Interviewer: The starting design is this nanobody: EVQLVESGGGLVQAGGSLRLSCVASGIIVEISFLAWYRQPPGNERDWVATIGPRRSMVADSVKGRFTVSRDNAKNTLYLQMNSLEPEDTATYYCWDAQYQIWGQGTLVTVSS

Its target is ribosome maturation factor RimM from Muribaculaceae: MIKASELTAIGAIIKPHGVKGEMVINLRDDRIDIERTECIVMDIDGIYVPFFIENVRQKGRESYIIAIEGITSDTAAAEFNGKTVYALREHMAEMTDESDDGFYASDLIGFKAVKPDGTAIGVIDGIEDSTINVLAIIHADNDRTVYMPLADEFITDIDPDRQIITFDAPDGIESL

How does it sit?

Designer: Its CDRs and framework cover a largely hydrophobic stretch of the target, from Ile47 to Phe52. CDR2 also meets the target's acidic Glu69, while CDR3 reaches target Thr72 and the helix beyond. Numbering is sequential along each chain, with no antibody scheme. Every structure, gain, loss and unchanged result here is computed rather than measured.

Interviewer: What does G52V do in CDR2, where the glycine grazes target Phe52 and Glu69?

Designer: Predicted affinity falls steeply, and no reliable pose emerges. The spot may lack room for a side chain, or need glycine's backbone flexibility.

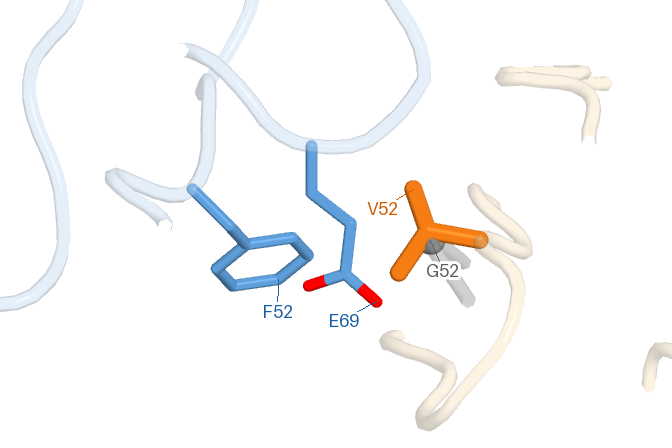
G52V, with the old residue gray, the new one orange, and target Phe52 and Glu69 blue. In every panel, a dashed line is a polar contact in that particular model; the text goes by what most predictions agree on, which may be fewer bonds.

Interviewer: And I31K, replacing a CDR1 isoleucine that just brushes target Gly70?

Designer: It outperforms the start in silico and is kept. Lysine makes the same faint contact, so the interface doesn't explain the gain.

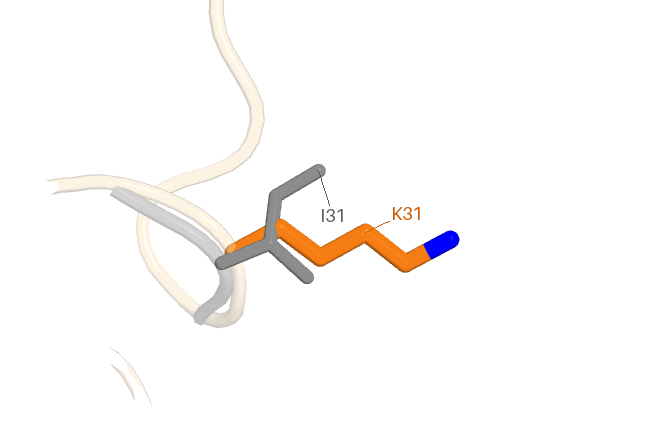
I31K, with no target residue near enough to draw.

Interviewer: Binder Pro53 rests against target Glu69 and Gly70, while binder Gln98 hydrogen-bonds to target Thr72 and touches Ala76. What about P53E+Q98K?

Designer: The pair greatly underperforms the best design so far in silico, leaving the pose uncertain. Glutamate might repel target Glu69, and lysine might lose the hydrogen bonds, but neither edit is isolated.

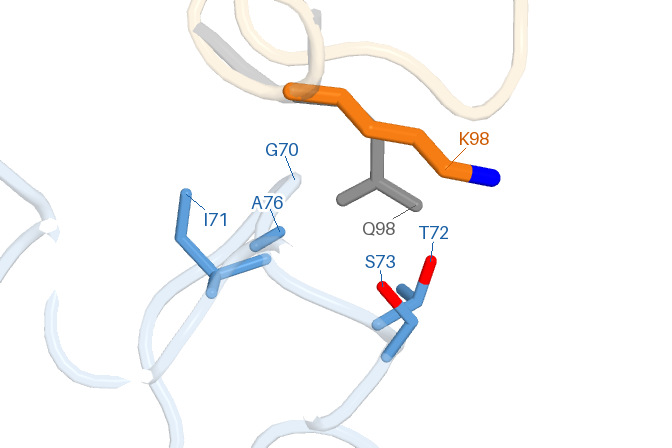
Q98K beside target Gly70, Ile71, Thr72, Ser73 and Ala76.

Interviewer: In CDR1, Phe33 lies against target Val49, Phe51, Phe52, Glu69 and Gly70. How does F33Y fare?

Designer: Predicted affinity falls. Tyrosine retains target Phe51 and hydrogen-bonds to the Pro50 backbone, which probably fails to repay the lost packing.

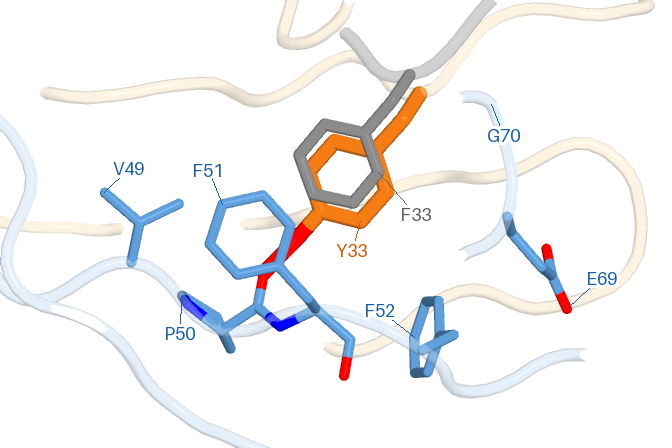
F33Y among target Val49 to Phe52, Glu69 and Gly70.

Interviewer: Binder Arg55 leans on target Phe52, hydrogen-bonds to the Ile53 backbone, and holds Glu69 by salt bridge and backbone hydrogen bond. What follows from R55F?

Designer: A large fall in predicted affinity, without a dependable pose. Phenylalanine cannot supply arginine's charge or side-chain hydrogen bonds, which likely matters.

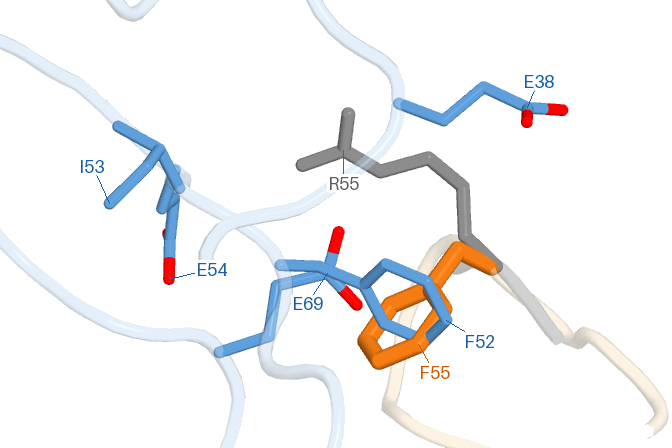
R55F laid onto the earlier pose, near target Phe52, Ile53 and Glu69.

Interviewer: Next door, binder Ser56 skims target Phe52. What does S56Q change?

Designer: Predicted affinity holds about level, so serine stays. Glutamine only grazes target Glu38 and Phe52, apparently adding little.

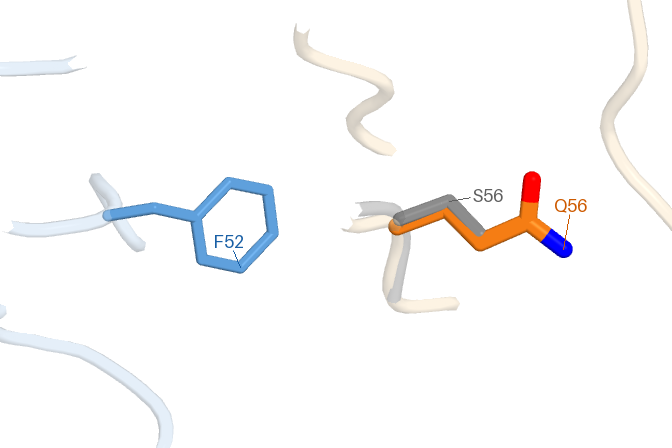
S56Q beside target Phe52.

Interviewer: Binder Thr50 contacts target Phe52. Binder Arg54 forms salt bridges with target Glu54 and Glu69, and its backbone bonds to the latter. What about T50F+R54N?

Designer: It underperforms severely in silico and cannot be placed with confidence. Crowding by the ring or loss of the salt bridges could contribute.

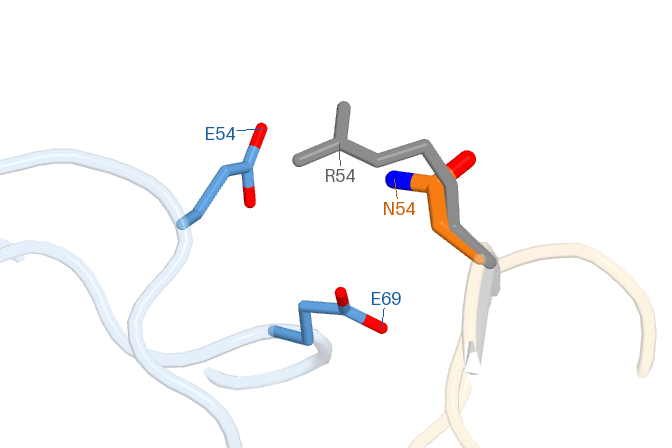
R54N laid onto the earlier pose, with target Glu54 and Glu69.

Interviewer: And T50A+R54G, shrinking those same residues?

Designer: Predicted affinity falls. Alanine loses steady contact with the target, while glycine keeps only the backbone bond to target Glu69. Lost side-chain contacts or a looser loop may be responsible.

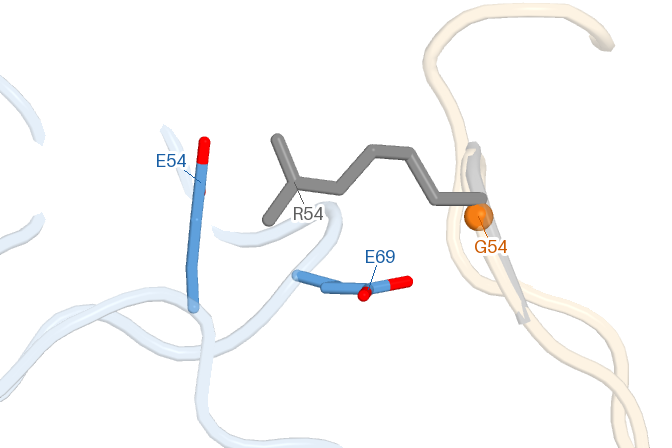
R54G facing target Glu54 and Glu69.

Interviewer: G52P+R55T revisits the glycine and arginine beside target Phe52 and Glu69. What happens?

Designer: Predicted affinity falls sharply, and the pose is unresolved. Proline may distort the loop, and threonine cannot form arginine's salt bridge; this trial can't separate those effects.

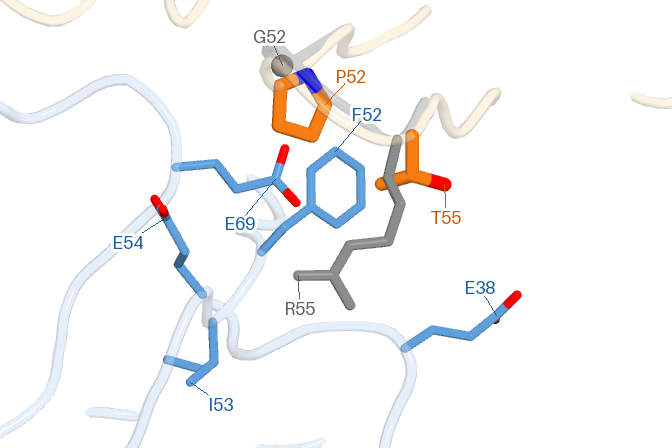
G52P+R55T laid onto the earlier pose, near target Phe52, Ile53 and Glu69.

Interviewer: What about F33I, replacing the ring that sits against target Phe51 and Phe52?

Designer: It underperforms by a wide margin in silico, with no trustworthy pose. Hydrophobicity alone seems insufficient here, and the flat aromatic shape probably matters.

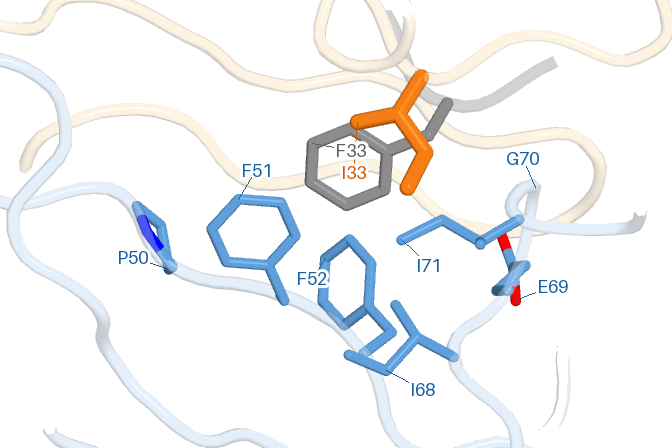
F33I amid target Pro50 to Phe52 and Ile68 to Ile71.

Interviewer: And S56T, at the serine skimming target Phe52?

Designer: Predicted affinity falls. Threonine's own contact is equally faint, but binder Phe33 loses target Val49 and binder Arg54 loses target Glu54, although binder Arg55 gains a salt bridge to target Glu38. Since glutamine is tolerated, branching near the backbone may be shifting the loop.

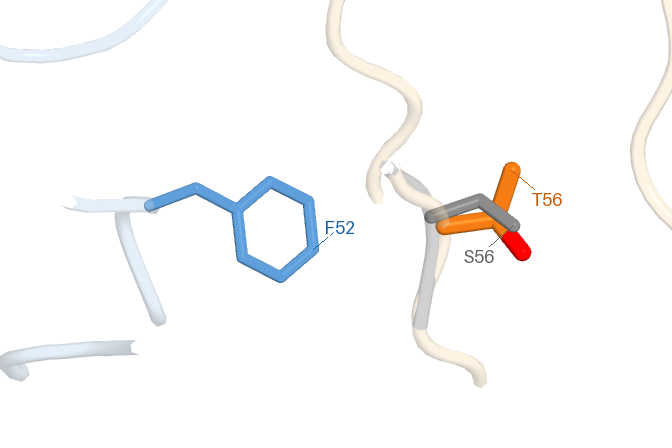
S56T next to target Phe52.

Interviewer: Binder Ile28 has no lasting target contact, whereas binder Met57 spans target Glu38, Cys39, Pro50 and Phe52. How does I28D+M57A do?

Designer: It underperforms in silico. Aspartate makes no steady contact either, and alanine reaches only target Phe52. Losing methionine's broad packing is a plausible cause, though I28D may contribute.

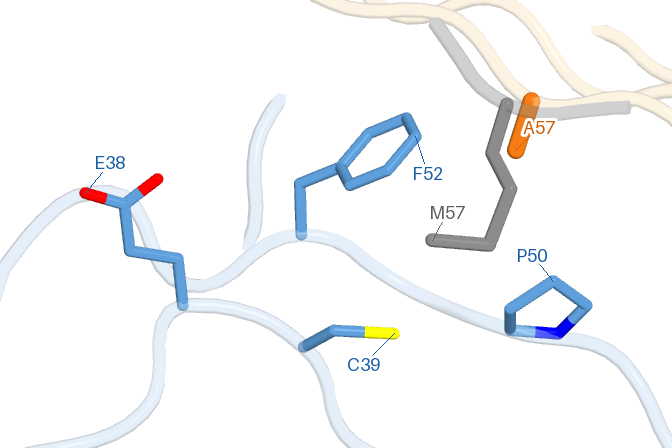
M57A with target Glu38, Cys39, Pro50 and Phe52.

Interviewer: What does Q98L do to CDR3, where glutamine bonds to the backbone and side chain of target Thr72?

Designer: Predicted affinity falls a long way, and no convincing pose remains. Leucine is similar in size but its side chain cannot hydrogen-bond, suggesting those bonds anchor the loop.

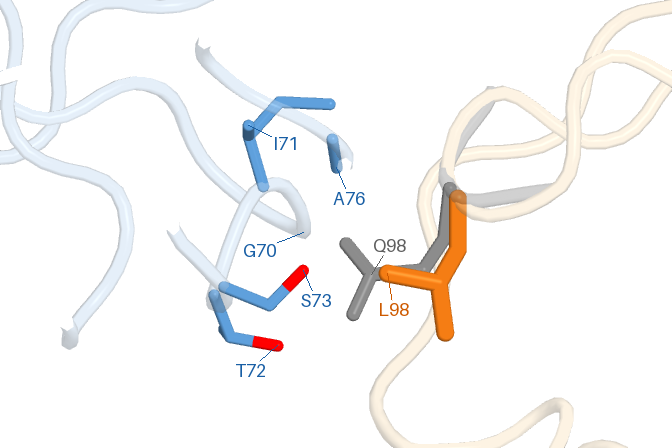
Q98L near target Gly70 to Ser73 and Ala76.

Interviewer: And R54T, replacing the arginine that bridges target Glu54 and Glu69?

Designer: Predicted affinity rises, and the edit joins I31K. Threonine keeps the backbone bond to target Glu69 and adds a side-chain hydrogen bond to it. The salt bridges appear dispensable when a compact polar group engages that carboxylate.

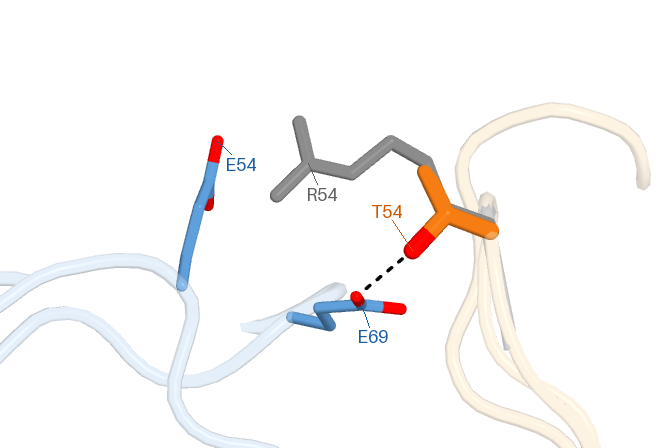
R54T alongside target Glu54 and Glu69.

Interviewer: T54K+A97I changes that threonine and a CDR3 alanine lightly touching target Phe51 and Ile71. What is the result?

Designer: In silico, it underperforms the best design so far. Lysine forms a salt bridge to target Glu54 but lacks threonine's side-chain bond to Glu69. Isoleucine reaches target Phe80, while binder Tyr37 loses target Val49. The new contacts may not offset the losses, and either edit could be responsible.

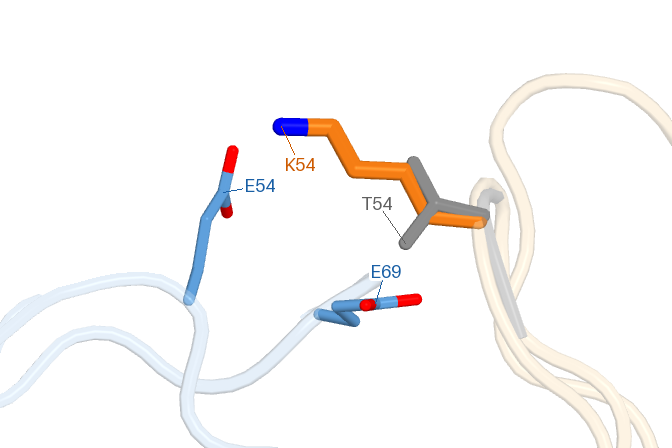
T54K with target Glu54 and Glu69.

Interviewer: Binder Thr50 rests on target Phe52, and binder Ala59 scarcely reaches target Met1. What comes of T50V+A59L?

Designer: The pair outperforms the best design so far in silico, and both edits carry forward. Valine contacts target Pro50 as well as Phe52, and leucine settles against target Met1. In the framework, Trp47 gains a hydrogen bond to the target's Tyr48 backbone, though binder Tyr37 and Arg45 lose some packing. Better hydrophobic coverage may explain the gain, but neither edit can be credited alone.

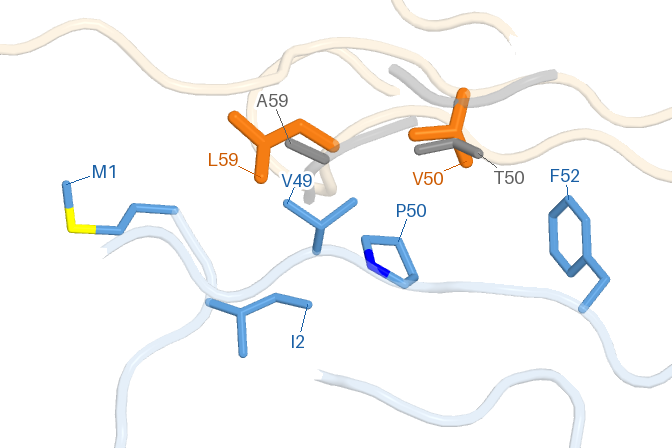
T50V+A59L with target Met1, Ile2, Val49, Pro50 and Phe52.

Interviewer: Binder Arg55 still engages target Phe52, Ile53 and Glu69, while binder Gln100 brushes target Glu79. What about R55W+Q100N?

Designer: Predicted affinity falls heavily, with no clear placement. That echoes the other Arg55 replacements and suggests its polar contacts matter, although Q100N could share the blame.

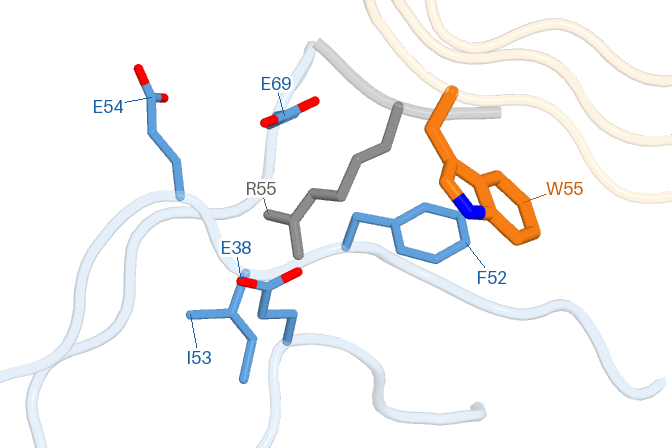
R55W among target Glu38, Phe52, Ile53, Glu54 and Glu69.

Interviewer: And F33E, where the binder's ring now lies against target Phe51 and Phe52?

Designer: It underperforms drastically in silico. Glutamate still touches target Phe51 and hydrogen-bonds to the Phe52 backbone, but contacts shift elsewhere, and binder Trp47 loses its bond to target Tyr48. Burying a charge in this hydrophobic patch is probably costly.

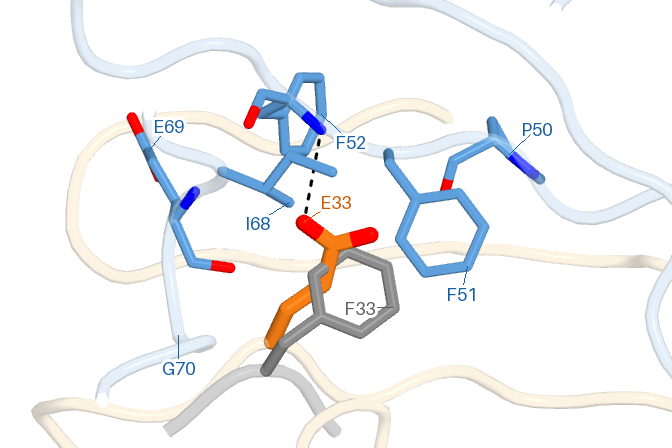
F33E beside target Pro50 to Phe52 and Ile68 to Gly70.

Interviewer: Which design is best overall?

Designer: I31K+T50V+R54T+A59L, which far outperforms the start in silico and has a confidently predicted interface. Its sequence is: EVQLVESGGGLVQAGGSLRLSCVASGIIVEKSFLAWYRQPPGNERDWVAVIGPTRSMVLDSVKGRFTVSRDNAKNTLYLQMNSLEPEDTATYYCWDAQYQIWGQGTLVTVSS

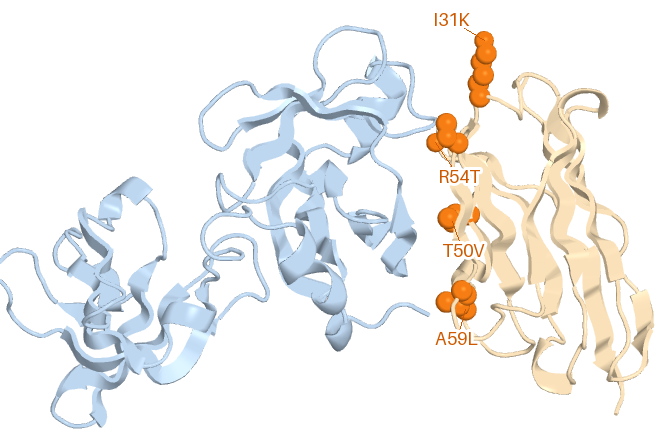
The whole final complex, with the target pale blue, the binder pale orange and the changed side chains as orange spheres.

Interviewer: So what does this target want from a binder?

Designer: The predictions favor hydrophobic cover over target Pro50, Phe51 and Phe52, flanked by polar anchors. On the binder, that means phenylalanine at 33, Trp47 alongside and probably a long nonpolar side chain at 57. Valine at 50 and leucine at 59 are favored as a pair. The binder's anchors are Arg55 and a small hydrogen-bonding Thr54 for target Glu69, plus Gln98 for target Thr72. Binder Lys31 helps for reasons that remain unclear.

The predictions argue against polar groups or loss of the ring at binder position 33, threonine at 56, and replacing Gly52, Arg55 or Gln98. A new hydrogen bond or salt bridge is no guarantee of a gain when existing contacts are lost along the way.